# Fitting a minibinder to a halobacterial DUF4352 protein

Let's begin with a histidine. It sits near the start of a target strand that runs through the binding site and leads into a loop rich in acidic residues. The target is a DUF4352 domain-containing protein from Halobacteria, possibly just one domain of it, and our binder has 66 residues.

Here is the target: MKRRTVLGMAATVCGTVAAGCLGSTVAGDVVRNETPLELSHDYEIQGTPSGTRVVVDVTAKNGGESPITPDGRVPQLSCAFLNESEETLHQSGVQPVEPIDVSETASFEFSLGTRVDEVTRYELGVDWIDA

And here is the starting binder: MRILRIIRARKSAVSRPFYQSYYRRLKREMRARGLGNKKIYLQIANPEDDPESDEVYLIFKYNDAD

Modelled complex:
């Protein structure tokens, strides 16, 4: 996948109101994906009684021609939240433990409830890992 | 996504045999509840309040969307 190719393909920008003025928004990119997974993503800022959370929703589709079986290498979808200095504030990843059929889609949530006012960017990556 | 189980473990203890044993038990429980057609996913996350911890959370989830 070309770097930043998702910019044109990540048309799921609804809910990006506004505050797009002046660095009050969070930028999101797919920075790495050598797998047949196709991603779309968006984020929102959620208020809760315990505070504010940034929540990234990612939909992944197996756009390949065969099922992905988790008996060797599996794709791990990771999300890193970064501050203005590009320091990683938090990271997590999700991986299958069952086969992913051709054209199957699944949606995942990545969130952070600490230091939310420092978050300026999230980066998504899909890597093959030894399962 | 619905959470089935959260496990806190040392990073060094996380291995495929480790989480596969949990997966197999959870899948049996789901089949017993009539949810055998739902796929389980594993999320591995650093603690939000201590990102330098030597522990992680293993979060088993399934998609309950129809």
């Amino acid at each position: 996948m070309k770097r930043r190719t998702v910019l044109g393909m990540a048309a799921t920008v609804c809910g990006t109101v506004a505050a797009g003025c002046l660095g009050s928004t969070v930028a999101g990119d797919v920075v790495r994906n050598e797998t047949p997974l196709e991603l779309s993503h968006d984020y929102e800022i959620q208020g809760t009684p315990s505070g504010t959370r940034v929540v990234v929703d990612v939909t992944a589709k197996n756009g390949g021609e065969s099922p992905i079986t988790p008996d060797g290498r599996v794709p791990q979808l990771s999300c890193a939240f970064l501050n203005e200095s590009e320091e990683t504030l938090h990271q997590s990843g999700v991986q299958p433990v069952e086969p992913i059929d051709v054209s199957e889609t699944a949606s995942f949530e990545f969130s952070l409830g600490t230091r939310v006012d420092e978050v300026t960017r999230y980066e998504l990556g899909v890597d093959w890992i030894d399962a | 996504m619905r959470i089935l189980r959260i496990i806190r473990a040392r990073k060094s203890a996380v291995s495929r045999p480790f989480y596969q044993s949990y997966y197999r038990r959870l899948k049996r429980e789901m089949r017993a509840r009539g949810l055998g057609n739902k796929k389980i996913y594993l999320q591995i996350a650093n603690p939000e309040d201590d990102p330098e911890s030597d522990e992680v959370y293993l979060i088993f989830k399934y998609n309950d969307a129809d």

Every structure and every verdict on binding comes from computation, and none has been measured.

That histidine is the target's H90. Binder residues 42 and 44 pair with its strand backbone to backbone, while the binder's helix lies over target V97 and E98. Each mutant is made from the best binder so far, which we'll call the working design.

## The strand edge and the chain ends

Under N46→P, predicted binding to the target is better. This binder loop residue keeps its backbone hydrogen bond to target H90, and the proline ring now also rests against the histidine. Proline probably stiffens the loop as well. The mutant becomes our working design.

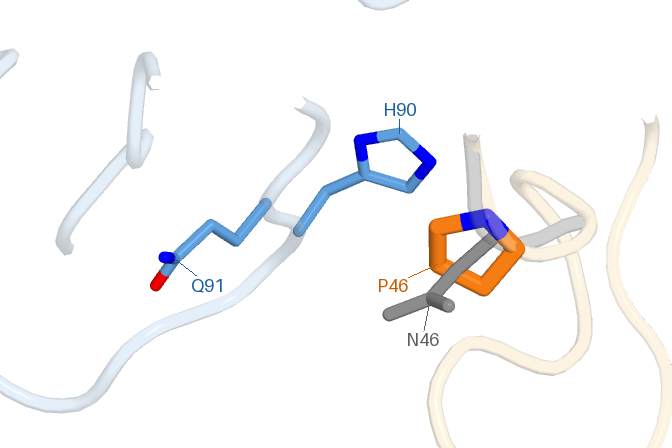
N46→P beside target H90 and Q91, with the old side chain in gray, the new in orange and target residues in blue. Dashes in these pictures mark polar contacts in a single prediction; the text follows the consensus of the predictions, so the two can differ.

Here's the takeaway for M1→Q/I7→V: predicted binding improves. The binder's first residue gives up packing on target F108 and only grazes S107 to E109, while strand position 7 stays out of contact. Elsewhere, binder R16 and N63 gain hydrogen bonds to the backbone of target A131 and S107, so the benefit may be indirect. We keep both substitutions.

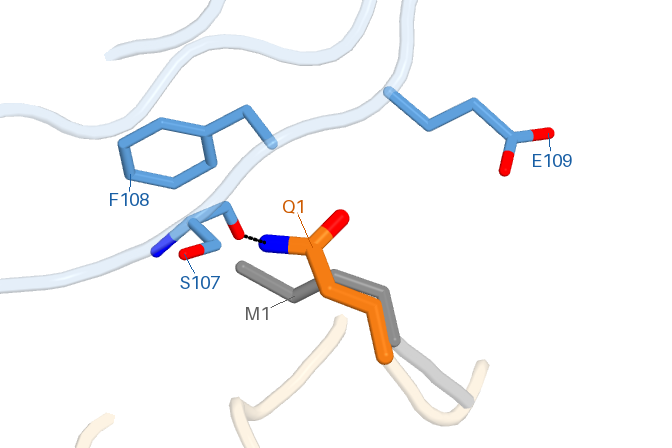
M1→Q near target S107, F108 and E109.

## The helix and the flanking loops

We assess A13→R/Q20→M/D66→Q, and the mutant is predicted to outperform the working design. On the binder's helix, M20 reaches target V97, where glutamine made no lasting contact. Loop positions 13 and 66 touch nothing steadily, and binder R16 loses its new bond to target A131. Methionine against valine is a plausible hydrophobic gain, but we can't separate the three substitutions. All carry forward.

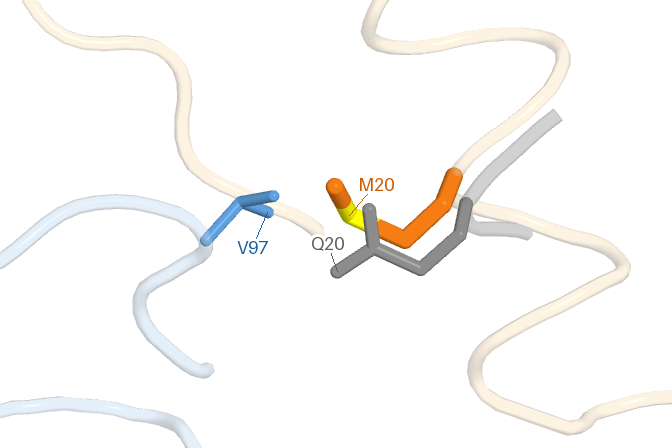
Q20→M beside target V97.

Under E48→A/P51→M/N63→Y, modelled binding is far worse. Binder E48 had a salt bridge with target R53, packing on L112 and hydrogen bonds to G113 and T114; alanine merely brushes H90. Binder M51 adds packing on target L89 to Q91, and Y63 reaches target F108 but loses the bond to S107. The lost polar contacts likely outweigh the added packing, and we set this mutant aside.

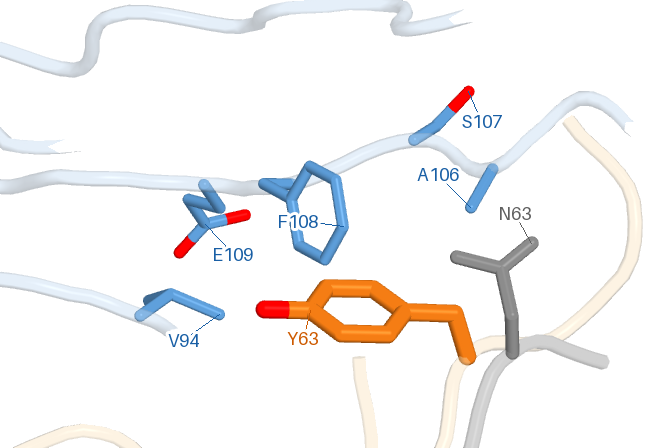
N63→Y among target V94, A106, S107, F108 and E109.

The takeaway for I40→G is that predicted binding deteriorates. The backbone bond to target E98 survives, but binder K39 loses its salt bridge to target D101 and its packing on E104, and binder L42 slips off target Q95. Despite some new packing from the helix, glycine probably leaves this loop too loose to position its neighbors. Isoleucine stays.

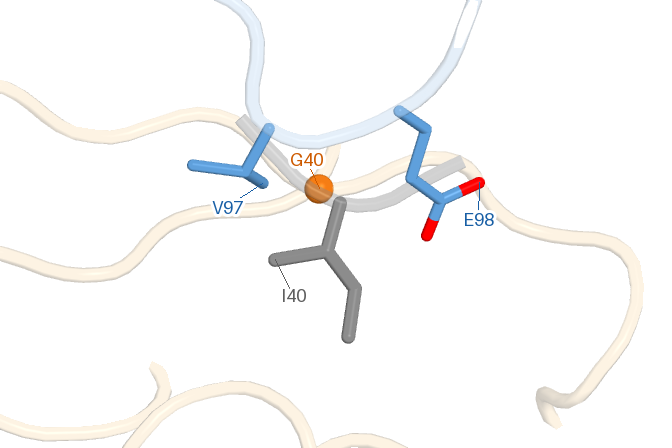
I40→G next to target V97 and E98.

With R16→Y/A45→W/P47→K, the binder is predicted to fall far short of the working design. On the helix, Y16 lies against target P70, D71 and A131 but lacks arginine's hydrogen bond to the P70 backbone. Binder W45 settles on target H90 and S92, K47 loses proline's faint touch on H90, and binder K39 again lets go of target D101. Extra aromatic surface apparently doesn't make up for these losses, so we keep none of it.

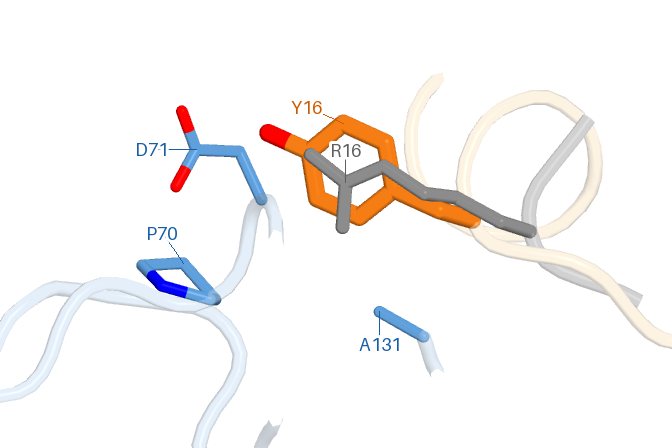
R16→Y near target P70, D71 and A131.

Under I3→V, predicted binding is essentially unaffected. Neither side chain at this binder strand position holds a contact with the target, and both suit a strand. The working design stands.

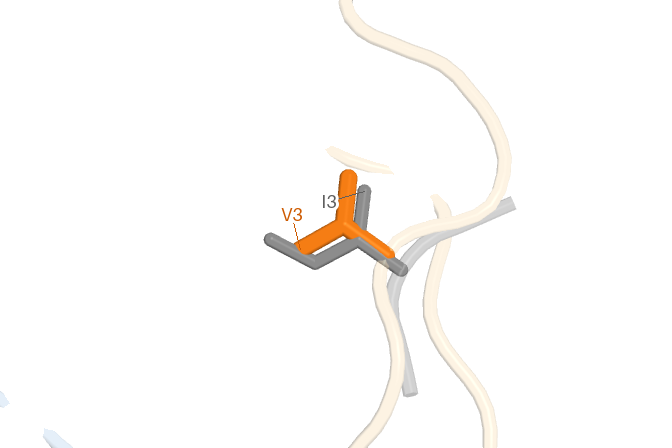
I3→V, with no target residue close enough to draw.

For Y23→L, the takeaway is that computed binding deteriorates. The binder's tyrosine spans target V97 and E98, whereas leucine reaches only V97. Binder Y19, a helical turn away, also loses its hydrogen bond to target Q95. The broad ring seems to help seat the helix, so we retain it.

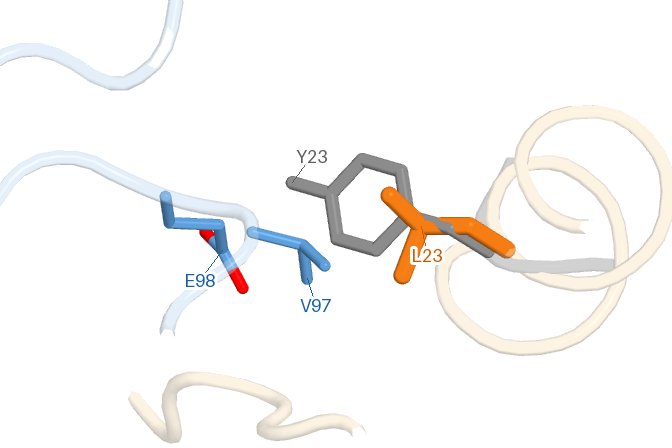
Y23→L over target V97 and E98.

## The charged contacts

We assess P46→M/E48→R, and the mutant is expected to underperform the working design by a wide margin. Binder M46 loses the backbone bond to target H90 and only skims H90 and Q91. Binder R48 holds no contact at all, plausibly because it brings a positive charge toward target R53. Both loop positions let go, so we can't divide the blame, and neither substitution stays.

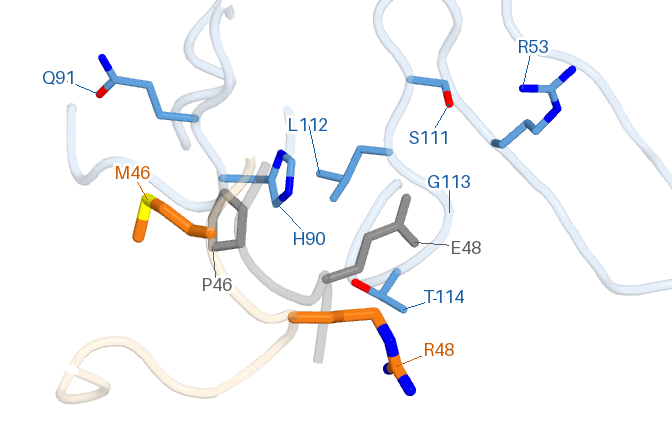
P46→M/E48→R near target R53, H90, Q91 and S111 to T114.

Under K27→R/I40→L/P47→N, predicted binding is far worse. On the helix, R27 keeps the salt bridge to target E98 but loses lysine's packing there. Binder L40 keeps its backbone bond and adds packing on target V97, while N47 drifts from target H90. Binder Y41 and N63 come off target P96 and A106, respectively. These modest shifts don't explain so large a drop. We discard the mutant.

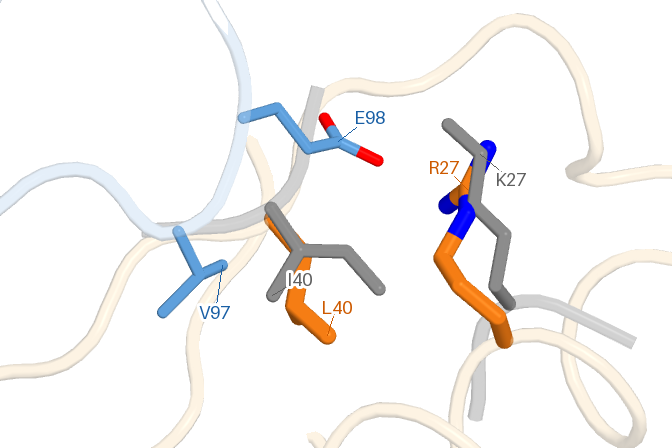
K27→R/I40→L beside target V97 and E98.

Here's the takeaway for R16→W/K39→H/Q66→D: modelled binding deteriorates sharply. Binder K39 made salt bridges with target D101 and E104 and a hydrogen bond to the P99 backbone. The shorter, mostly neutral histidine manages only a hydrogen bond to E104 and packing on E98, probably a poor trade in an acidic patch. Binder W16 still meets target A131 but loses the P70 bond, and position 66 remains out of contact. Nothing carries forward.

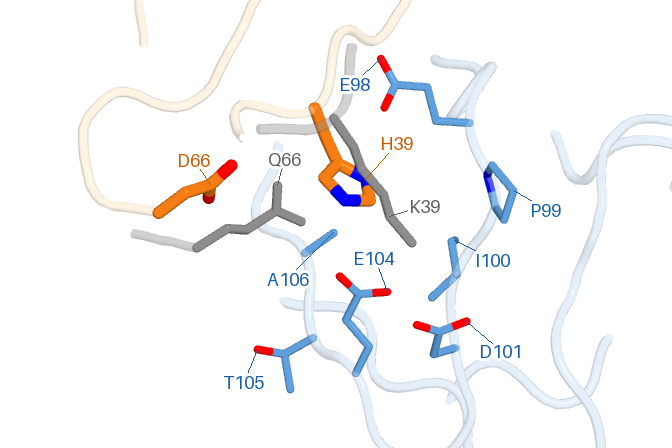
K39→H/Q66→D, with target E98 to D101 and E104 to A106 drawn.

With R33→A/E52→K, the binder is predicted to perform much like the working design. Neither the helix position nor the loop position engages the target, before or after, which may be why these charge changes are tolerated together. We stay where we are.

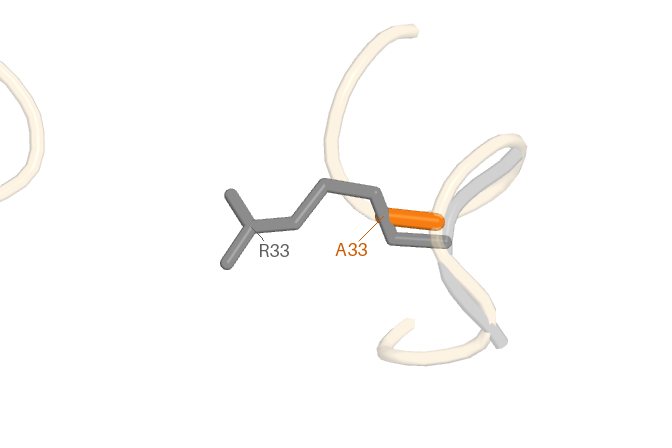
R33→A, with no target residue within drawing range.

## The sheet face and the outer loops

Under Q1→M/V7→I/Q66→D, which restores three starting residues, predicted binding is far worse. Binder M1 regains its packing on target F108, while positions 7 and 66 still make no steady contact. Binder N63, however, loses target A106 and S107, and binder Y41 loses target P96. The S107 bond arrived with M1→Q/I7→V and leaves with this reversal, hinting that those positions influence N63. D66 could also contribute to the drop. We keep Q1, V7 and Q66.

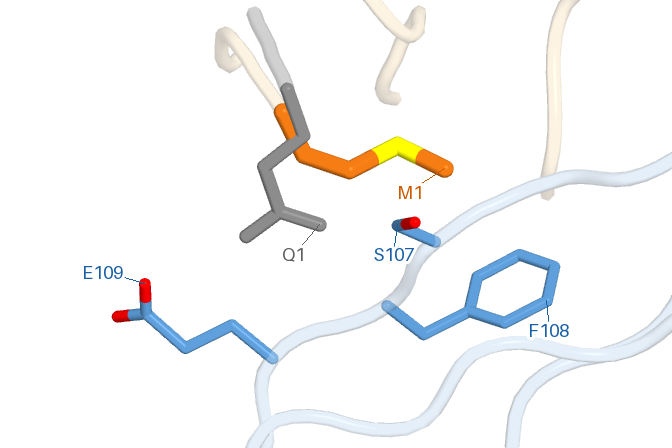
Q1→M near target S107, F108 and E109.

The takeaway for Y41→Q/P46→I/D49→S is that expected binding deteriorates greatly. On the binder's strand, Y41 covers target P96, A106 and F108; glutamine keeps only F108 and adds a bond to the S107 backbone. Binder I46 keeps the H90 bond and pairs with target Q91, but no longer packs on H90. Binder S49 leaves target T114, and binder K39 and E48 lose contacts too. Lost nonpolar coverage is one plausible cause, and the working design is unchanged.

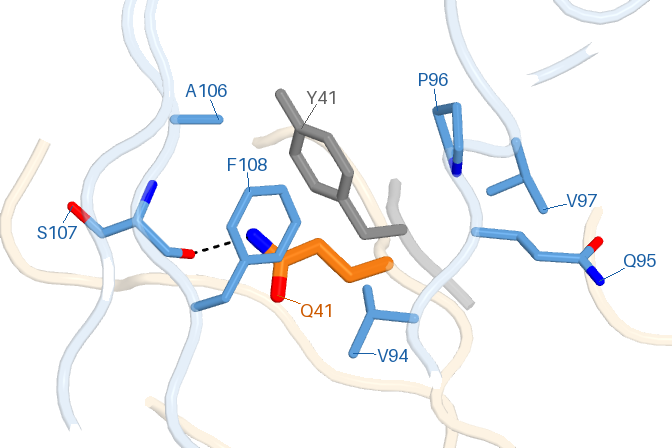
Y41→Q among target V94 to V97 and A106 to F108.

We assess K11→R, and the mutant is predicted to match the working design. This binder loop position keeps its charge and stays clear of the target. Binder Q1 and P51 pick up packing on target E109 and H90, to no evident benefit, so lysine remains.

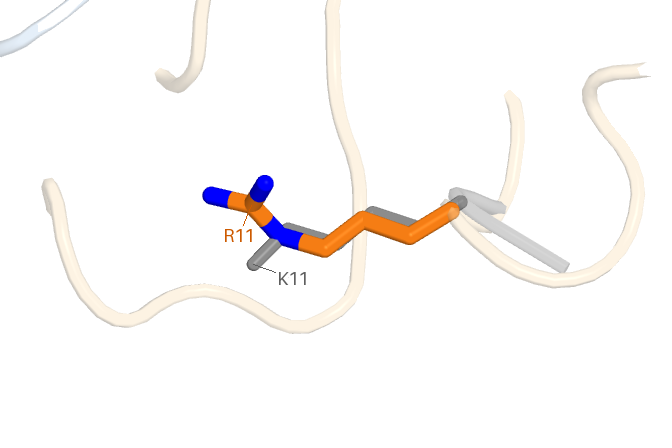
K11→R, with no target residue near enough to show.

Under R16→L/D49→H, predicted binding is worse. Binder L16 still touches target A131, but leucine's side chain cannot hydrogen-bond to P70. Binder H49 now packs on target T114, while binder L42 and N63 lose packing on target Q95 and A106. Every replacement for R16 loses the P70 bond, which suggests that it matters, though each comes with other substitutions. We leave this pair behind.

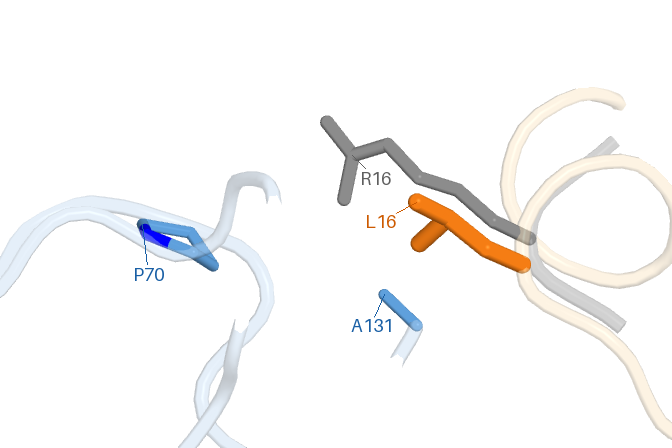
R16→L beside target P70 and A131.

## The whole interface

The best design overall carries M1→Q/I7→V/A13→R/Q20→M/N46→P/D66→Q. It is predicted to bind far better than the start, with a confidently modelled interface.

Its sequence is: QRILRIVRARKSRVSRPFYMSYYRRLKREMRARGLGNKKIYLQIAPPEDDPESDEVYLIFKYNDAQ

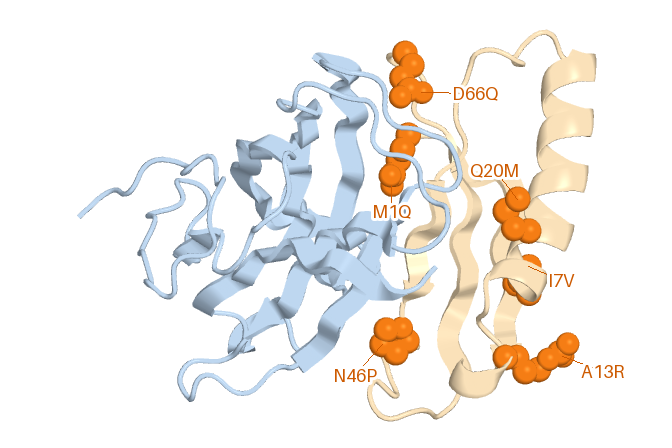
The final complex, with the target pale blue, the binder pale orange and side chains that differ from the start as orange spheres.

So what does this target want? The predictions favor a binder strand paired with target G93 and Q95, with proline at binder position 46 against target H90. They favor complementary charges on either side: glutamate at 48 for target R53, and lysines at 27 and 39 for target E98, D101 and E104. Binder Y23 and M20 cover target V97, and binder Y41 covers target P96, A106 and F108. Hydrogen bonds to the target's backbone from arginine at 16 and asparagine at 63 complete the rim.

The single substitutions give the firmest guidance: keep proline at 46, and avoid glycine at 40 and leucine at 23. The combined ones argue more tentatively against removing or reversing the charge at 48, weakening it at 39, trading hydrogen bonds for bulk, or restoring the starting residues at 1, 7 and 66 together. Binder positions 3, 11, 33 and 52 are predicted to tolerate the changes tried.